# Tuning a minibinder against a Lyngbya confervoides thioredoxin

A tryptophan just ahead of the Cys-Gly-Leu-Cys motif was the landmark of this site on a thioredoxin family protein from Lyngbya confervoides. The binder was a 63-residue miniprotein. All structures and binding changes described here were predicted by computation, not observed in experiments.

Target: MPVLVSFWAPWCGLCRIVEPMLQQFHATSAPALKLVKINADENLSLARLYQLKSIPALFLFVQGELVYRQDLLGDRHHIQASLAELVNCLGLVAR

Starting binder: GISKNSPEYQDIKLYVMWRTNAPDGKFTKEQIEKAKKFIENHPVFKKSKKLREAFKELAKEYL

This is the structural model for those sequences.
């Protein structure tokens, strides 16, 4: 089962835009994946493990392996582009 | 002293990168001063002596 991880934090304004976009994406394009939201402020060891450079960030895991990451999301346009890339990644993995 | 290779130093550096929009890990003095306020008011960091000491070590390079 693919797992999409969204890293967020309470101080992150763009994260409020990401959440409804992820909910719509999950419902319409990728209902079979598991969506996980992680508060990076409370999970510093995970952020360190992946050297997370910016919040928000989107990571896709398939069978425990990281197959897609984007942690330089600056605006709605970057988020939309990342979701389009995720559709492609999920299509390749489903094969 | 806190080593620059310690998990606490690495954690603090990442947090400062996020809060000051400096993903390359290079900071100005003004960014470090801004980050100091975020650290002092953070529920987790204000309770951890090691994380606060790590921030002081990071700040020495820029102040």
């Amino acid at each position: 089962m693919p797992v999409l991880v969204s890293f967020w934090a309470p101080w992150c304004g763009l994260c409020r835009i990401v959440e409804p976009m992820l909910q719509q994406f999950h419902a319409t394009s990728a209902p079979a994946l598991k969506l996980v939201k992680i508060n990076a402020d409370e999970n510093l060891s995970l952020a360190r493990l992946y050297q997370l450079k910016s919040i928000p960030a989107l990571f896709l895991f398939v069978q425990g392996e990281l197959v897609y990451r984007q942690d330089l999301l600056g605006d709605r346009h970057h988020i939309q582009a990342s979701l389009a890339e995720l559709v492609n990644c999920l299509g390749l993995v489903a094969r | 002293g806190i080593s620059k290779n310690s998990p606490e130093y690495q954690d603090i550096k990442l947090y400062v990168m996020w809060r000051t929009n400096a993903p390359d890990g290079k900071f100005t003095k003004e960014q470090i001063e801004k980050a100091k306020k975020f650290i002092e008011n953070h529920p987790v960091f204000k309770k951890s002596k090691k994380l606060r000491e790590a921030f002081k070590e990071l700040a020495k390079e820029y102040l």

The binder's first helix lay across that tryptophan, target Trp11, a helical stretch from Ala40 to Arg48, and a loop from Gln51 to Ile55. Each candidate swapped binder residues in the parent sequence, meaning the best design up to that point.

## 1. p.Trp18Tyr

Binder Trp18 touched target Trp11, Ala40, Leu44, Ala47 and Leu52 through Ile55, and hydrogen-bonded to the Leu52 backbone. Owing to this swap, the predicted complex strengthened, and the candidate became the parent sequence.

Tyr18 kept target Trp11, Ala40, Ser54 and Ile55 and formed a hydrogen bond to Asp41. That hydroxyl bond probably outweighed the lost packing.

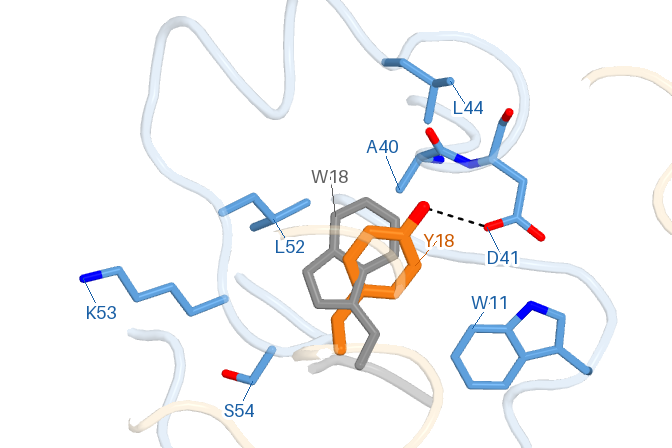
Swap p.Trp18Tyr, with the old side chain gray, the new one orange, and target residues including Trp11, Asp41 and Leu52 blue. Each close-up shows one of several predicted models, with close polar atoms joined by dashes; the discussion ignores those that don't recur across predictions.

## 2. p.Pro7Glu + p.Tyr18Trp

Binder Pro7 rested against target Arg48, while Tyr18 bonded to Asp41. If both swaps were introduced, binding was predicted to weaken.

Glu7 made a salt bridge with target Arg48, and Trp18 traded the Asp41 bond for the Leu52 backbone. Undoing candidate 1 could explain the decline, though Glu7 may have contributed.

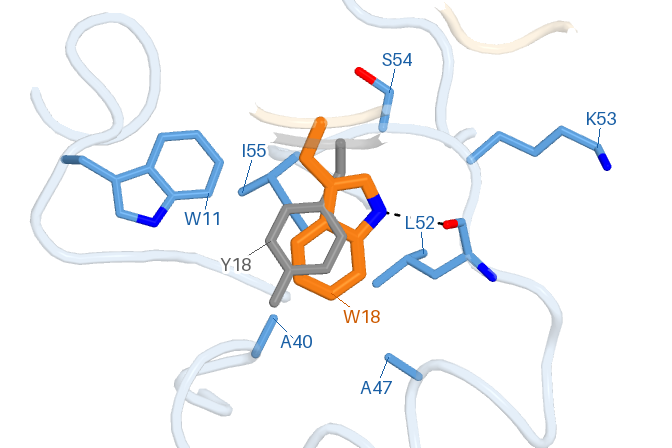
Swap p.Tyr18Trp among target residues including Trp11, Ala47 and Leu52.

## 3. p.Gln10Glu

Binder Gln10 leaned on target Arg48. Taken alone, this variant might well bind as tightly as the parent sequence, by prediction, and it was not kept.

Glu10 retained that contact and added a hydrogen bond to target Gln51, perhaps worth little where water competes for the same groups.

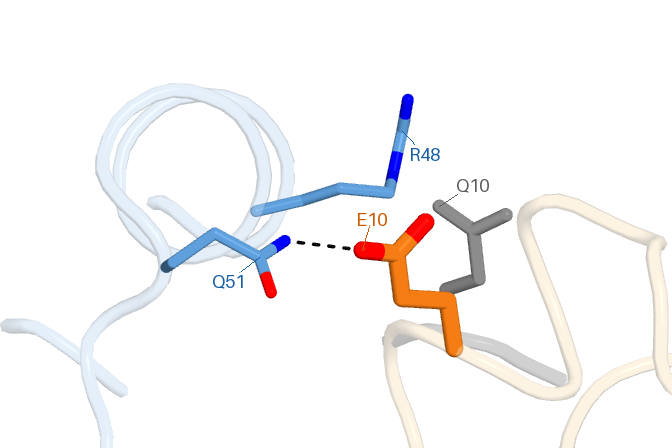
Swap p.Gln10Glu beside target Arg48 and Gln51.

## 4. p.Arg19Asn

Binder Arg19 lay against target Trp11. Owing to the swap, the modelled complex weakened.

Asn19 still touched Trp11, and binder Phe38 joined it. Arginine's long chain and flat cationic tip suit an indole ring, and a short amide was probably a poor substitute.

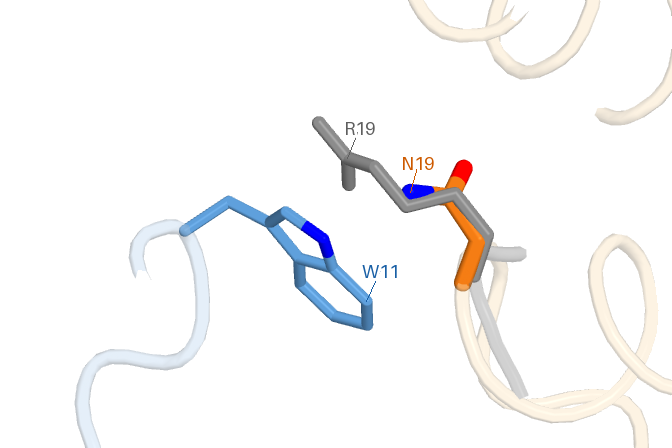
Swap p.Arg19Asn beside target Trp11.

## 5. p.Tyr18Phe + p.Arg19Tyr

Both original binder residues touched target Trp11, and Tyr18 also bonded to Asp41. If the pair was introduced, binding was expected to weaken sharply.

No reliable binding arrangement emerged. The hydroxyl and the positive charge disappeared together, so their costs could not be separated.

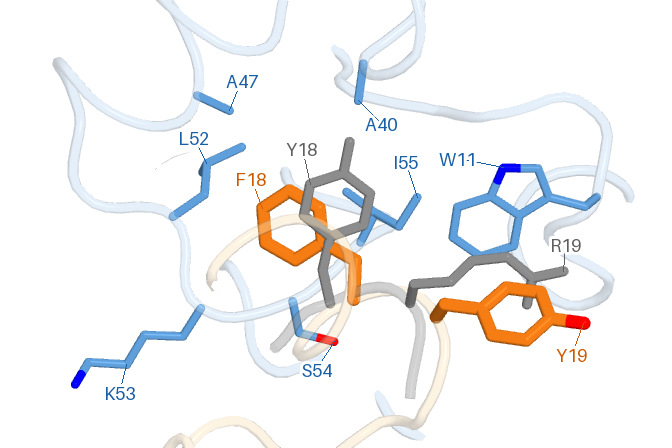
Swaps p.Tyr18Phe + p.Arg19Tyr with target residues including Trp11, Ala40 and Ile55.

## 6. p.Arg19Glu + p.His42Tyr

Binder Arg19 contacted target Trp11, and His42, in a binder loop, contacted target Asp41. By prediction, this variant might well bind far less tightly than the parent sequence.

The binder could not be placed with confidence. Charge reversal, a larger ring beside Asp41, or both could have been responsible.

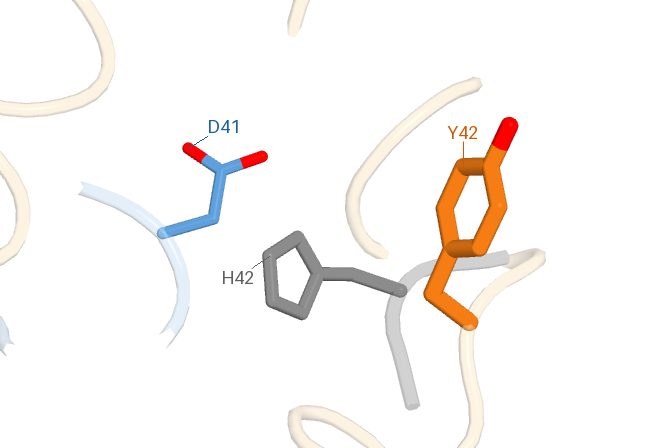
Swap p.His42Tyr near target Asp41, with the variant laid onto the earlier design's pose.

## 7. p.Tyr18Gln

Binder Tyr18 sat among target Trp11, Ala40, Ser54 and Ile55 while bonding to Asp41. Owing to this swap, the computed complex weakened greatly.

Gln18 still reached target Trp11 and the loop, bonding to the Leu52 backbone, but lost Ala40 and Asp41. A flexible polar side chain apparently could not replace a hydroxyl held on a rigid ring.

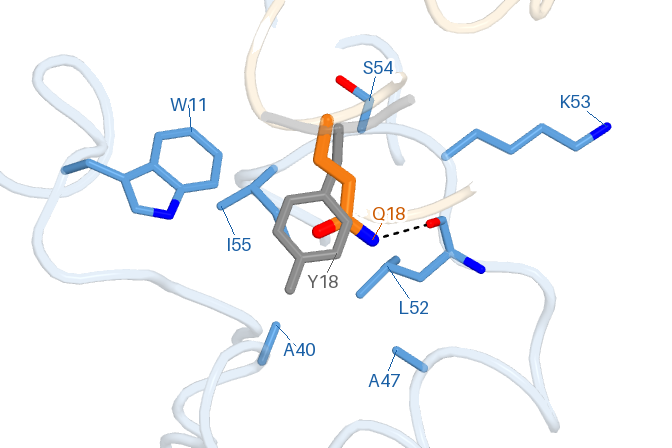
Swap p.Tyr18Gln among target residues including Trp11, Leu52 and Lys53.

## 8. p.Asp11Val

Binder Asp11 touched target Leu44 and formed a salt bridge with Arg48. If valine was introduced, predicted binding fell steeply.

The resulting complex was too uncertain to read. Valine cannot pair with arginine's charge and is a poor helix former, and the lost salt bridge seemed the likelier cause.

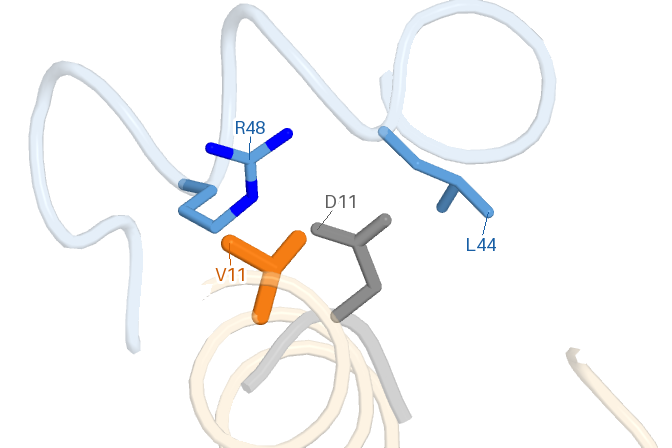
Swap p.Asp11Val near target Leu44 and Arg48, overlaid on the earlier design's pose.

## 9. p.Pro7Asp + p.Arg19Val

Binder Pro7 met target Arg48, and Arg19 met target Trp11. This variant might well bind much more loosely than the parent sequence, the prediction suggested.

No dependable pose was found. Losing Arg19 had already hurt in candidate 4, but the aspartate's share remained unknown.

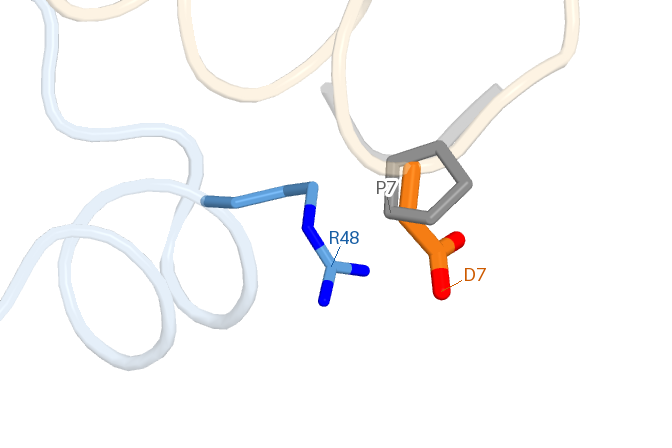
Swap p.Pro7Asp beside target Arg48.

## 10. p.Arg19Glu

Binder Arg19, the neighbor of target Trp11, was here reversed in charge on its own. Owing to that swap, the predicted complex weakened severely.

Its geometry was unresolved. A carboxylate plausibly suited neither the electron-rich indole nor nearby target Asp41, and this swap alone could account for candidate 6.

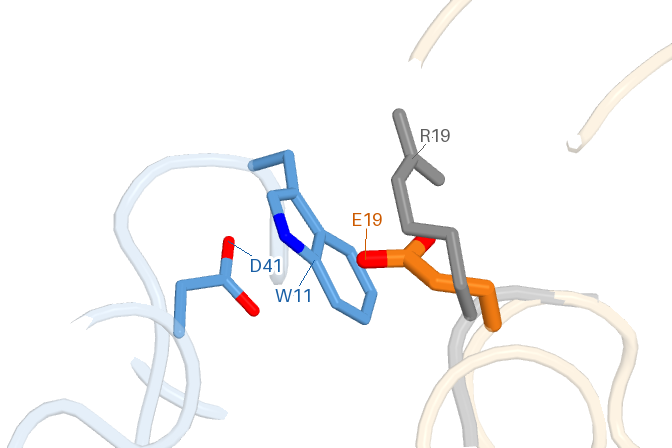
Swap p.Arg19Glu near target Trp11 and Asp41, overlaid on the earlier design's pose.

## 11. p.Met17Phe

Binder Met17 lay along target Lys53. If phenylalanine was introduced, binding was predicted to stay about the same, so the parent sequence stood.

Phe17 kept Lys53. Elsewhere the binder gained contacts, including an Asp11 hydrogen bond to target Ser45, and lost others, including Tyr18 against target Ser54. These shifts may have cancelled out.

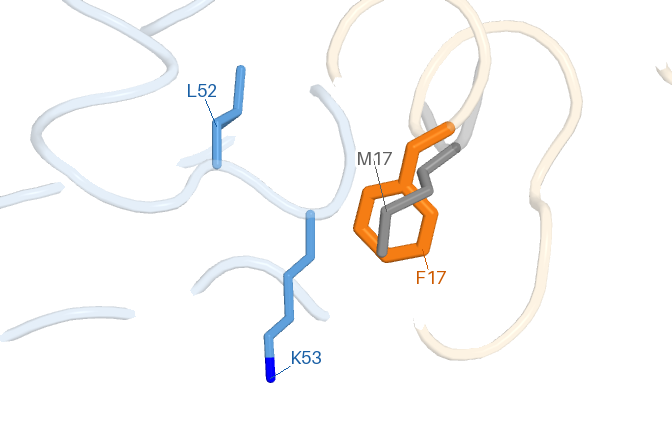
Swap p.Met17Phe beside target Leu52 and Lys53.

## 12. p.Asp11Asn + p.Leu14Ile

Binder Asp11 paired with target Arg48, and Leu14 touched Arg48 and Gln51. As modelled, this variant might well bind far less tightly than the parent sequence.

No trustworthy placement resulted. Losing the charge fitted the explanation for candidate 8, although branching near the backbone at position 14 could also have hurt.

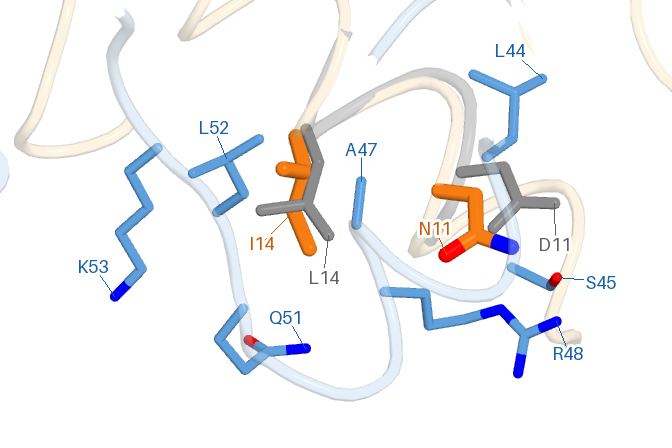
Swaps p.Asp11Asn + p.Leu14Ile near target Leu44, Arg48 and Gln51, overlaid on the earlier design's pose.

## 13. p.Tyr18Phe + p.Pro23Glu

Binder Tyr18 bonded to target Asp41, and Pro23, in a binder loop, touched target Lys53. Owing to these swaps, the modelled complex weakened.

The binder took a different position, with Phe18 against target Val3, Val5, Val36, Tyr50 and Phe61, and Glu23 without a lasting partner. The hydroxyl may have helped specify the original site, but its removal was not tested alone.

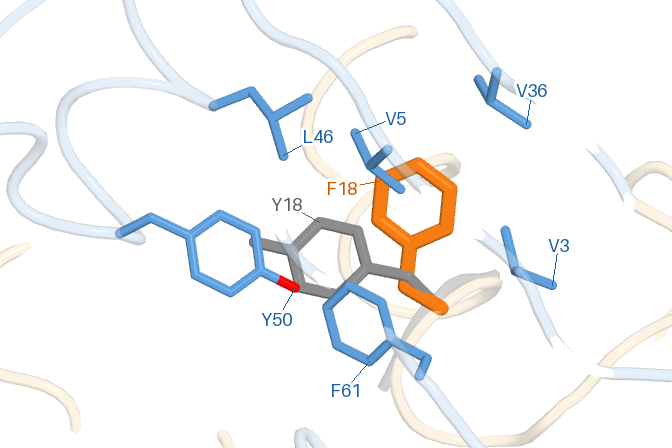
Swap p.Tyr18Phe near target Val3, Val5, Tyr50 and Phe61, with the old binder laid onto the new pose.

## 14. p.Met17Leu + p.Arg19Glu

Binder Met17 contacted target Lys53, and Arg19 contacted target Trp11. If both swaps were introduced, binding was expected to drop sharply.

The binder's position was uncertain. Glu19 had done the same alone, so little could be learned about leucine except that it offered no rescue.

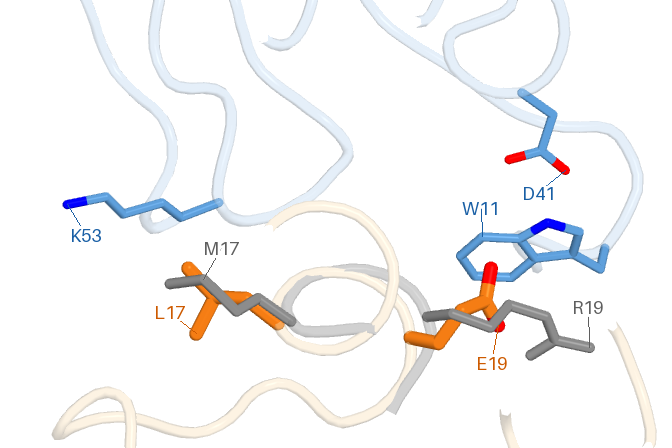
Swaps p.Met17Leu + p.Arg19Glu near target Trp11, Asp41 and Lys53, overlaid on the earlier design's pose.

## 15. p.Pro7Leu + p.Val44Ile

Binder Pro7 touched target Arg48, while Val44, in a binder loop, only grazed target Asp41. By prediction, this variant might well bind more tightly than the parent sequence, which it replaced.

Leu7 stayed on target Arg48, Ile44 reached target Glu42, and binder Phe45 gained contact with Asp41. Larger nonpolar side chains may have fitted the edges of the site more snugly, though neither swap was isolated.

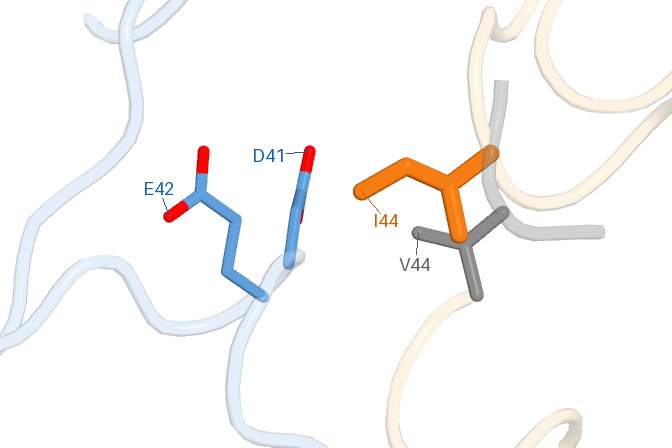
Swap p.Val44Ile beside target Asp41 and Glu42.

## 16. p.Leu7Glu

Binder Leu7 rested on target Arg48. Owing to the swap, the computed complex weakened.

Glu7 touched Arg48 without forming a salt bridge, and binder Leu14 lost target Gln51 and Lys53. This position probably benefited more from covering arginine's hydrocarbon stem than from an opposite charge.

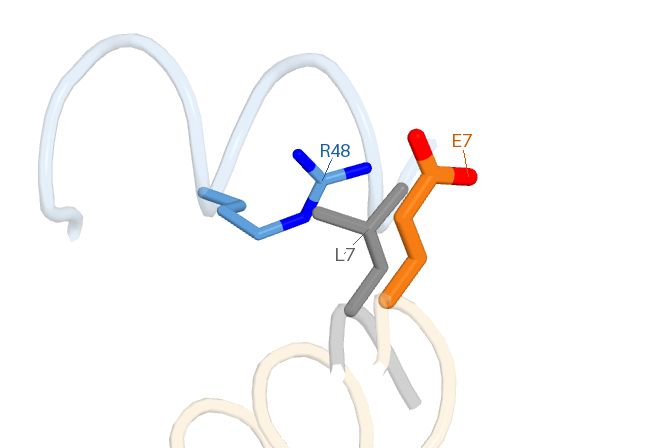
Swap p.Leu7Glu beside target Arg48.

## 17. p.His42Lys + p.Phe45Ile

Binder His42 hydrogen-bonded to target Asp41, and Phe45 covered Asp41 and Leu44. If these swaps were introduced, binding was predicted to weaken greatly.

Lys42 gained a salt bridge to Asp41, but Ile45 kept only Leu44, and binder Tyr18 exchanged its Asp41 hydrogen bonds for the target Ala40 backbone. Disturbing that network likely cost more than the new charge pair returned.

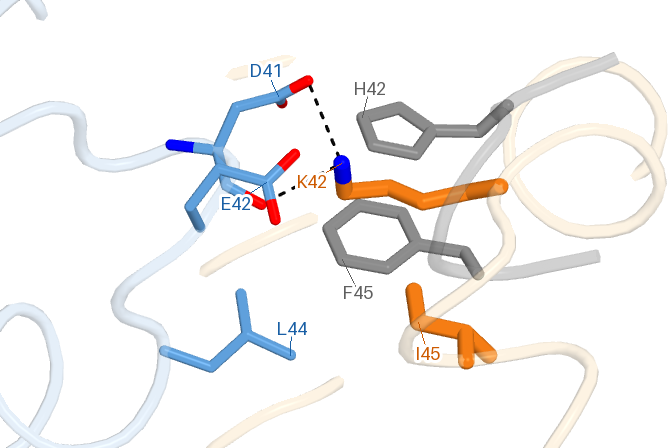
Swaps p.His42Lys + p.Phe45Ile beside target Asp41, Glu42 and Leu44.

## The resulting design and what the target wanted

Candidate 15 was the best overall. It carried p.Pro7Leu + p.Trp18Tyr + p.Val44Ile, had a confidently modelled interface, and was predicted to bind far better than the start.

Final binder: GISKNSLEYQDIKLYVMYRTNAPDGKFTKEQIEKAKKFIENHPIFKKSKKLREAFKELAKEYL

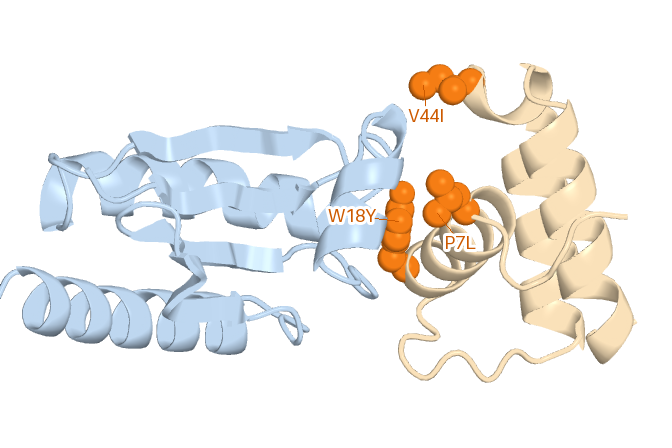
The whole final complex, with the target pale blue, the binder pale orange and side chains changed from the start as orange spheres.

The predictions favored an interface carried by three binder positions: tyrosine at 18, with its ring against target Trp11 and its hydroxyl on Asp41; arginine at 19, also against Trp11; and aspartate at 11, paired with target Arg48. Around them, they favored nonpolar Leu7 and Ile44 together, and keeping His42 and Phe45 beside target Asp41. Glutamate at 10 and phenylalanine at 17 were tolerated without gain.

The predictions argued against replacing Tyr18 or Arg19, removing the charge at 11, or placing an acid at 7 or, above all, 19. They also warned against trusting a new salt bridge when it came with the loss of the bond between binder Tyr18 and target Asp41.